Target, a bacterial thioesterase: MARIRLDIPEGLPFVTEVTVRVGDLNYGNHLGNDALLGLLHEARLQFLASLGWSEMDVGGQASIMADAAIVYKSQGRRGDRLRIEVGAGDLTGSGFDVLYRVSQADTGVLVALAKTALVLFDYAQGRPVRLSDDVRARLEGLSA

Starting binder, a nanobody (VHH): EVQLVESGGGLVQAGGSLRLSCVASGIEEDLLLMAWYRQPPGNERDWVATILRDRLYYADSVKGRFTVSRDNAKNTLYLQMNSLEPEDTATYYCWDNDDDIWGQGTLVTVSS

Predicted starting complex, target first:
């Protein structure tokens, strides 16, 4: 059976930390898949903010998510402190990947790997748009 | 690597129709986001239409006249252009988002 595989590099440039709360738990008393997506969303917003952006303002353009992939490595429990590393992956003509590594802050045990593809979107014209030179240069300046 | 080759351009009378094709080669994964652009003589390259998965987007100037479609079995993007006007005269380019690459273009001339 083929499984989703993600090759997410270590040493991503942005790091944040979240604590798993009771509201994040599924029926089995572990961090739920939906809750993890919410934590990744918050981490993405913080990452974009560190670049001077938001989801509605990436160099003056909104963004939408084209796809997402998540690989779950281990379970989270209430009270766990999770380290979320975030960075930019490959650039496309209209967007870029956002990459995530989620680990236990205390032990370094990997909890999840994820990738979300962002596409710049012009709401006035109602369509995807190509990255501007400024946005492309900013992202390329983060790392190789 | 991915390469794009456009075809189907030519001279057509106003009110006529033309179908452009863009054949993609060197593909290892599905091309999810592709578009058509055009460059009128002496002008900048303008966006025409986009396909993102099964969603279609059109410039206001071509809505209702142009249709973008894709044949995955042939790795081909199409632009069906109907009710052509002299203002549609341009070199039409196919563009692939994943690699940010362009084809060579195909010239469409619409005479009055």

Numbering is sequential along each chain rather than by an antibody scheme. The target site spans strand residues Ile64 to Asp67, Gly95, Ala117, Val119, Phe121 and Gly126 to Pro128, loop residues Leu91 to Ser94 and Arg130, and helical Arg136. The nanobody meets it with all three CDR loops and some framework. All structures and outcomes here are model predictions, not measurements, and real binding may differ.

Each mutant is compared with its parent, the best design up to that point. Changes are always in the binder.

Q: What happens with L33Y in CDR1 and D100E in CDR3?

A: Predicted binding is greatly reduced, and the parent stays. Leu33 rests against target Val119 and Pro128, while Asp100 forms salt bridges with target Arg130 and Arg136. The mutant has no reliable placement on the target. Tyrosine may crowd that nonpolar patch, but the longer reach of glutamate could also matter.

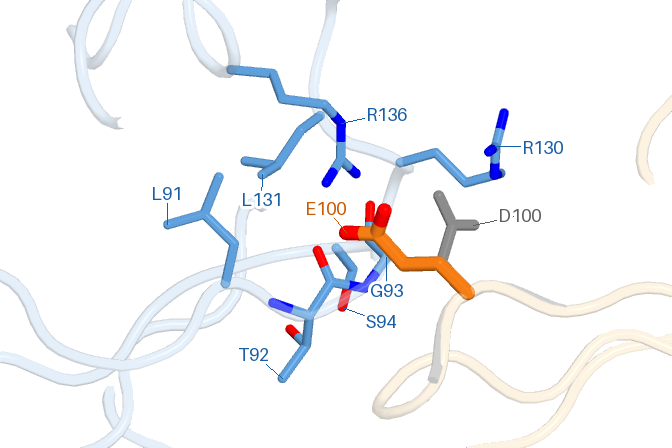
D100E overlaid on the parent's pose near target Gly93, Arg130 and Arg136, with the old side chain gray, the new one orange and target residues blue. These views use one predicted model apiece and draw its polar contacts as dashes; the discussion ignores those that don't recur across predictions.

Q: How do L52Y and R53T, neighbors in CDR2, fare?

A: The mutant scores below the parent and is set aside. Leu52 only grazes target Ile64 and Pro128, and Arg53 pairs with target Asp67. The changes add bulk at one position and remove a charge at the next, but the resulting pose is too uncertain to show which matters.

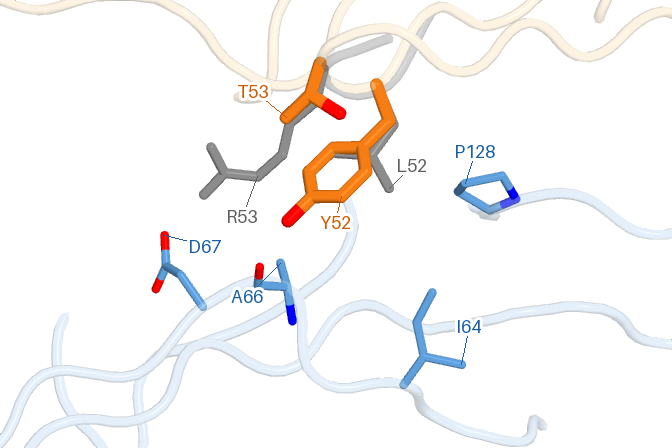
L52Y and R53T overlaid on the parent's pose, with target Ile64, Ala66, Asp67 and Pro128.

Q: What does N97D in CDR3 do by itself?

A: It is predicted to be beneficial, and this mutant becomes the parent. Asn97 hydrogen-bonds to target Thr92 and Ser94 and to the backbone of Gly93 and Ser94, and its own backbone pairs with that of Gly93. Asp97 keeps all of this, so the contacts alone do not explain the gain. A carboxylate of nearly the same shape may simply accept hydrogen bonds from the loop's hydroxyl and NH groups more strongly.

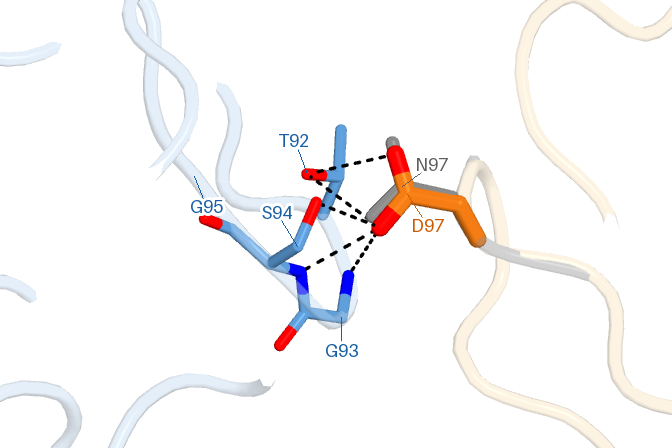
N97D beside the target loop from Thr92 to Gly95.

Q: And R53Y together with Y57I, both in CDR2?

A: The pair is computed to be unfavorable and is dropped. Tyr53 trades the salt bridge for contact with target Ala66, Asp67 and Ala117. Tyr57 had covered target Phe121 and Gly126 to Pro128, whereas Ile57 reaches only Phe121. The binder shifts, gaining framework contacts around target Gln125 to Arg127, while Asp97 loses its bonds to target Thr92 and its backbone pairing with Gly93. Changes in CDR2 can thus disturb CDR3.

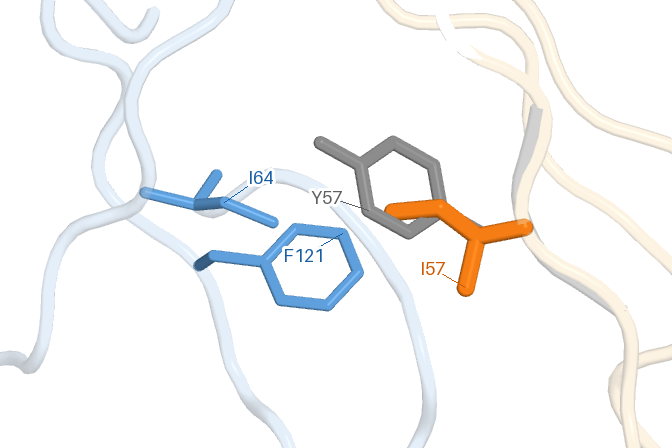
Y57I with target Ile64 and Phe121, the parent overlaid on the mutant's pose.

Q: What comes of T50F in CDR2 with D97S in CDR3?

A: Predicted binding is about unchanged, so the parent is kept. Phe50 touches target Pro128, as threonine did. Ser97 still bonds to target Ser94 and the Gly93 backbone but loses Thr92, and binder Leu32 picks up target Ala66. Both changes may be harmless, or one may offset the other.

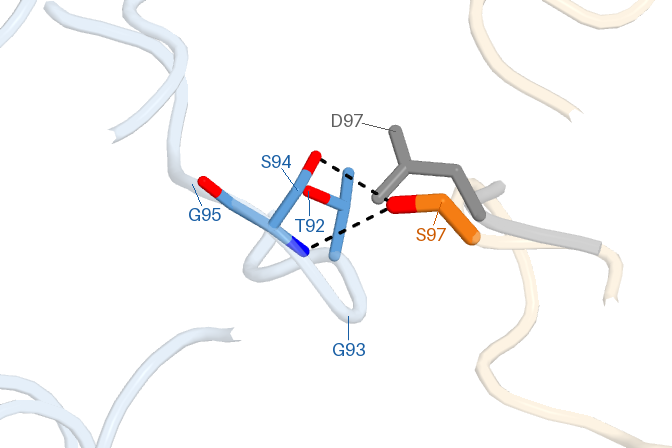
D97S with target Thr92, Gly93, Ser94 and Gly95.

Q: How does CDR3 respond to W95Q and D97H?

A: This mutant scores far below the parent and is discarded. Trp95 lies against target Gly93 and Arg130, and Asp97 is bonded into the adjoining loop. After the changes, no dependable pose emerges. Glutamine lacks a broad ring for arginine to lie along, and histidine may fit the loop poorly; either could be responsible.

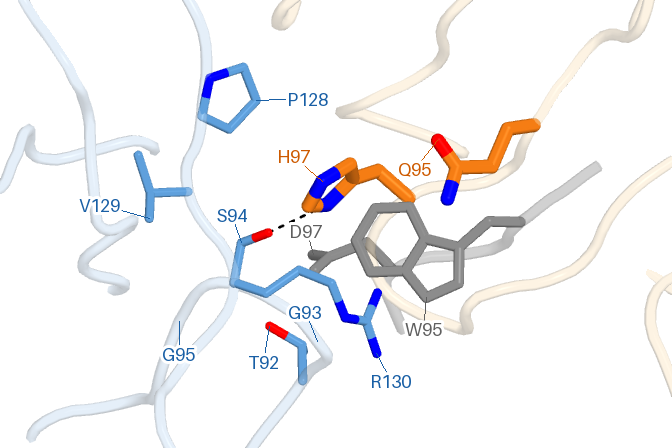
W95Q and D97H with target Thr92 to Gly95 and Pro128 to Arg130.

Q: What about D30P in CDR1 with D100M in CDR3?

A: Predicted binding is improved, and both changes pass into the new parent. Position 30 has no lasting target contact with either residue. Met100 gives up the salt bridges to target Arg130 and Arg136 and lies against Thr92 and Gly93. Binder Leu32, Leu52 and Asp97 gain contact with target Ala66, Val119 and Gly93 respectively, while Trp95 leaves Gly93. Exposed salt bridges often contribute little because water competes for the charges. Proline might also stiffen CDR1, so the credit cannot be assigned.

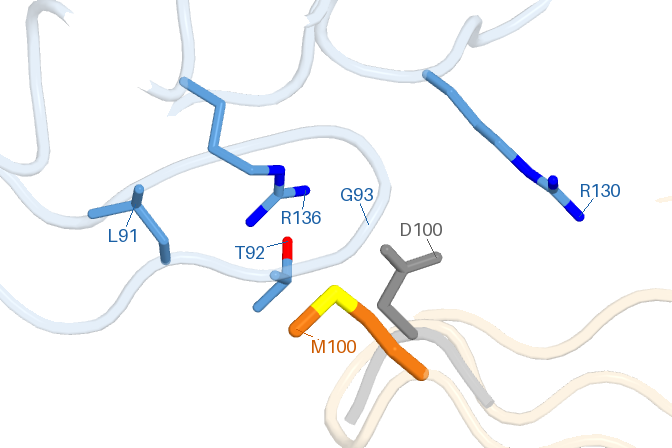
D100M with target Leu91, Thr92, Gly93, Arg130 and Arg136.

Q: What is the effect of R55F in CDR2 plus W95N in CDR3?

A: Together they are predicted to be strongly deleterious, and neither is kept. In the parent, Arg55 hydrogen-bonds to the backbone of target Met65, and Trp95 leans on target Arg130. The mutant cannot be placed with confidence. Phenylalanine has no side-chain donor, and asparagine offers much less surface than tryptophan, so each removes a plausible support.

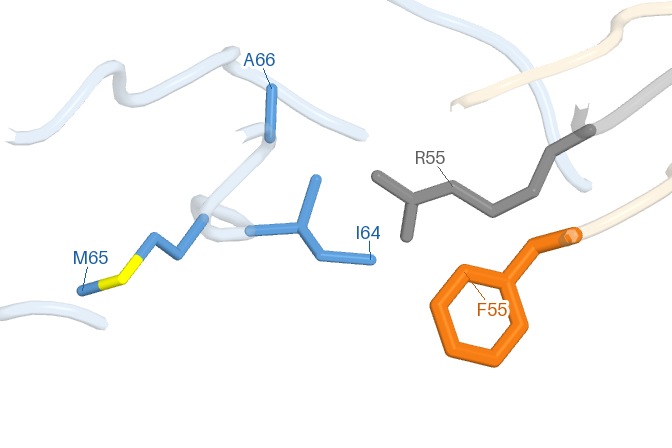
R55F beside target Ile64, Met65 and Ala66.

Q: How does L52S in CDR2 fare on its own?

A: It is computed to be highly unfavorable, leaving the parent in place. Leu52 sits against target Val119, and with serine the pose becomes uncertain. Here the effect belongs to a single change. A small polar side chain probably leaves this hydrophobic spot unfilled.

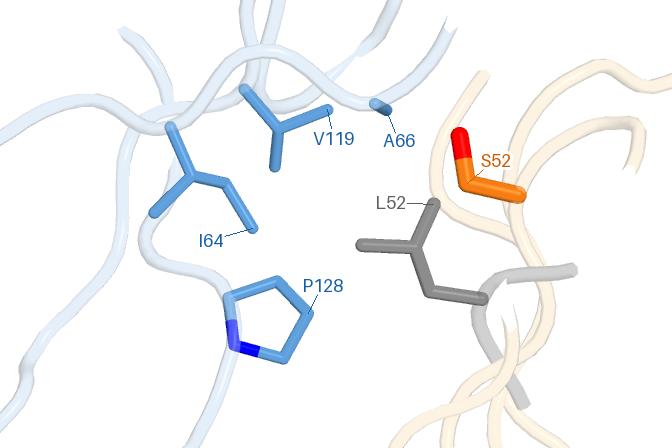
L52S with target Ile64, Ala66, Val119 and Pro128.

Q: What follows from R55G in CDR2 and D97Y in CDR3?

A: Predicted binding is sharply reduced, so the parent stands. Glycine removes the side chain that reaches toward the target Met65 backbone, and tyrosine puts a large ring where Asp97 nestles against target Thr92 to Ser94. No trustworthy pose remains to tell these effects apart.

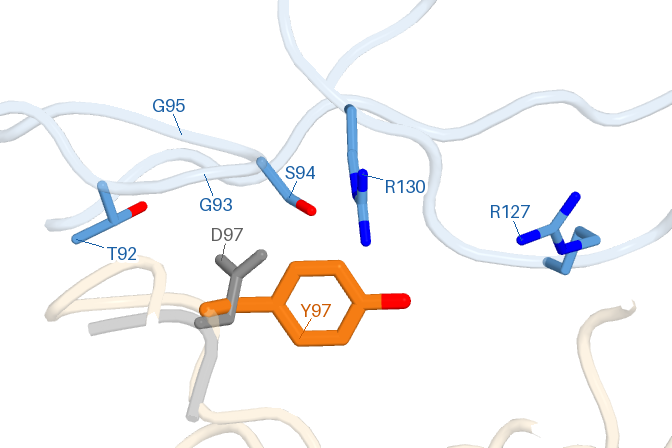
D97Y overlaid on the parent's pose, with target Thr92 to Gly95, Arg127 and Arg130.

Q: Where do L52V in CDR2 and D98E in CDR3 leave the design?

A: It scores below the parent, and the pair is not adopted. Val52 touches target Ala66 instead of Val119, which binder Leu33 now contacts. Asp98 only brushed target Leu91 and Thr92, while Glu98 settles against Thr92. Valine may be too short to stand in for leucine, though glutamate could share the cost.

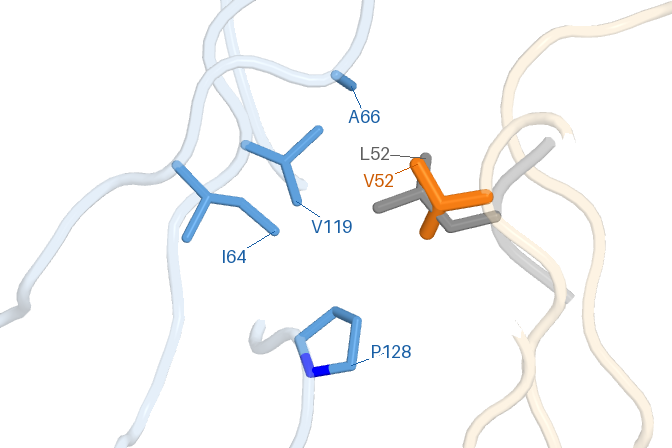
L52V with target Ile64, Ala66, Val119 and Pro128.

Q: What happens when Y57F in CDR2 accompanies D97S in CDR3?

A: The combination is predicted to be very harmful and is left behind. Tyr57 covers target Phe121, Arg127 and Pro128, and Asp97 holds the Thr92 to Ser94 loop; the mutant finds no convincing pose. Serine was tolerated earlier, which casts suspicion on the missing tyrosine hydroxyl. However, that was with a different parent and with T50F, and no hydrogen bond from the hydroxyl is evident.

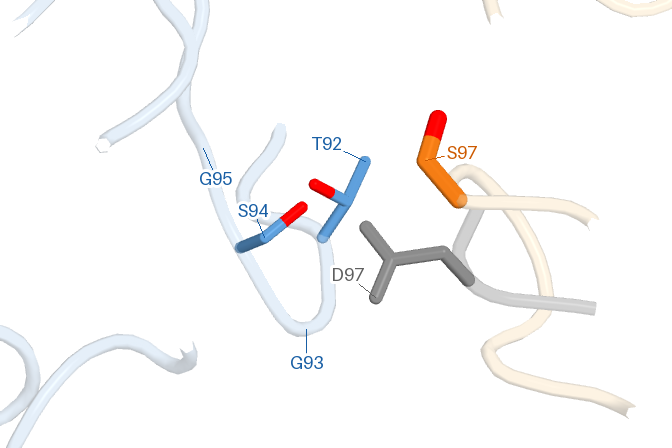
D97S next to target Thr92 through Gly95.

Q: How about L32F in CDR1 with Y57L in CDR2?

A: Predicted binding is reduced, and the parent is retained. Phe32 extends its contact from target Ala66 to Ala117 and Val119. Leu57 keeps target Phe121 and Pro128 but loses Arg127, which now hydrogen-bonds to binder Tyr37. Binder Thr50 gains target Pro128, while Trp95 loses target Arg130. The added contacts may not make up for the lost aromatic ones.

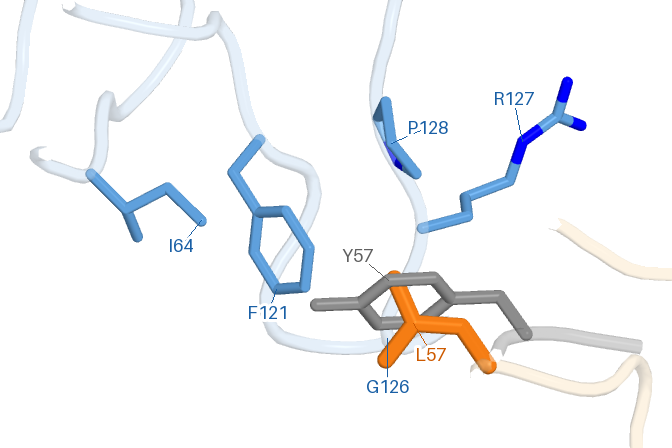
Y57L with target Ile64, Phe121 and Gly126 to Pro128.

Q: What do R53L in CDR2 and D99N in CDR3 bring?

A: The mutant scores above the parent and replaces it, carrying both changes forward. Leu53 exchanges the salt bridge with target Asp67 for nonpolar contact with Ala66, and binder Arg55 adds a hydrogen bond to the Ala66 backbone. Position 99 makes no persistent contact before or after. CDR2 may sit better along the strand, although removing the charge at 99 could also help.

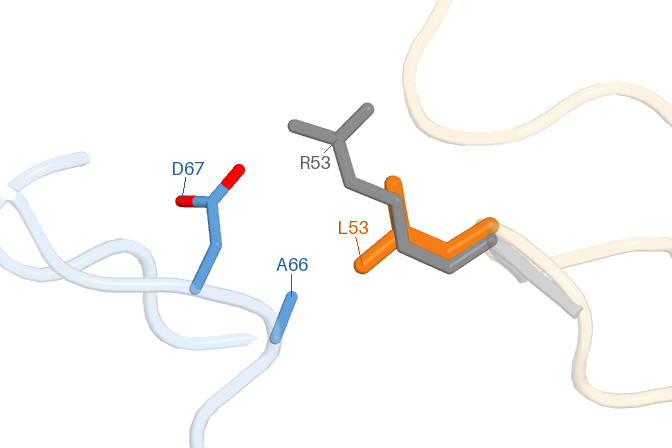
R53L beside target Ala66 and Asp67.

Q: What does D98I in CDR3 do alone?

A: It is predicted to be strongly deleterious and is not kept. Asp98 skims target Leu91 and Thr92, and Ile98 skims only Thr92, a difference too small to explain the result. Aspartate suits tight turns better than a branched hydrophobic residue does, so the cause may lie in the shape of CDR3.

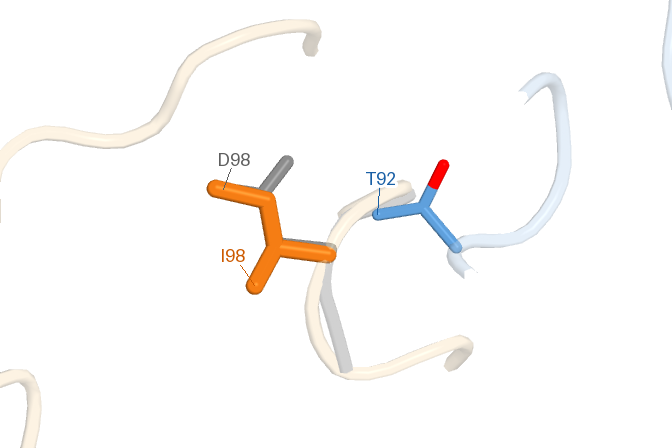
D98I near target Thr92.

Q: How do T50V and L53F in CDR2 turn out?

A: They are computed to be very unfavorable, and the parent remains. Val50 makes fuller contact with target Pro128 than threonine did. Phe53, however, loses leucine's contact with target Ala66, and binder Arg55 loses its bond to the target Met65 backbone. The ring may unseat CDR2 from the strand, but an effect of valine cannot be excluded.

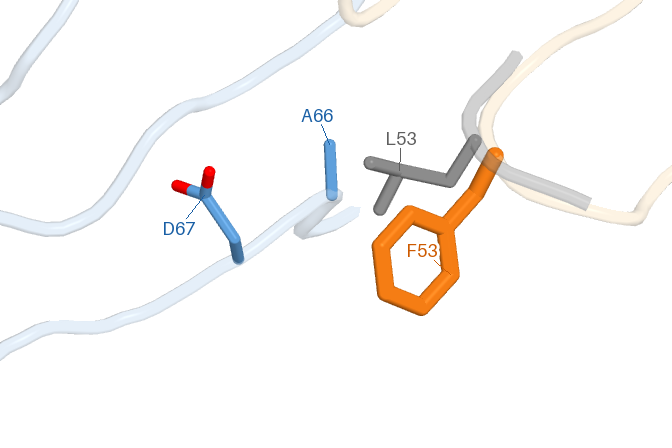
L53F near target Ala66 and Asp67.

The best design overall carries D30P, R53L, N97D, D99N and D100M. It scores far above the starting nanobody, and its interface is predicted with confidence.

Final binder: EVQLVESGGGLVQAGGSLRLSCVASGIEEPLLLMAWYRQPPGNERDWVATILLDRLYYADSVKGRFTVSRDNAKNTLYLQMNSLEPEDTATYYCWDDDNMIWGQGTLVTVSS

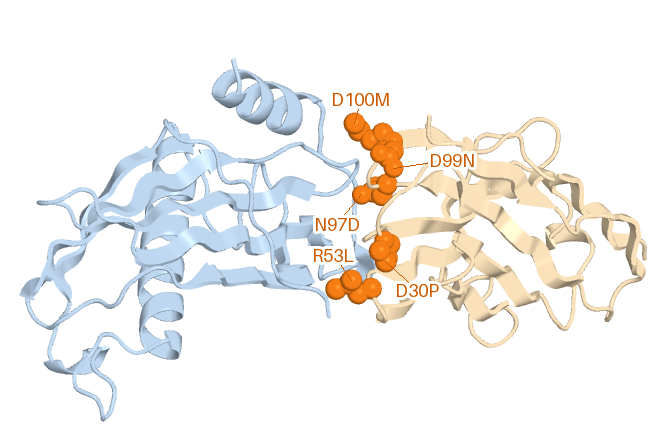
The final complex, with the target pale blue, the binder pale orange and side chains that differ from the start as orange spheres.

Against this target, the predictions favor medium-sized hydrophobic side chains over the strands: leucine at binder position 52 against target Val119, at 32 and 53 against Ala66, and at 33 against Pro128. They also favor hydrogen bonds to exposed backbone, with binder Arg55 reaching target Met65 and Ala66, and compact Asp97 engaging the target's Thr92 to Ser94 loop, flanked by Met100. Aromatic residues meet the target's arginines: Tyr57 and framework Trp47 at Arg127, and Trp95 and framework Trp102 at Arg130, which also hydrogen-bonds to binder Tyr37. The starting salt bridges to target Asp67, Arg130 and Arg136 appear dispensable.

The clearest things to avoid, each computed as a single change, are serine at 52 and isoleucine at 98. On the less direct evidence of paired changes, the predictions also disfavor rings at 33, 52, 53 or 97, and replacing Arg55, Tyr57 or Trp95.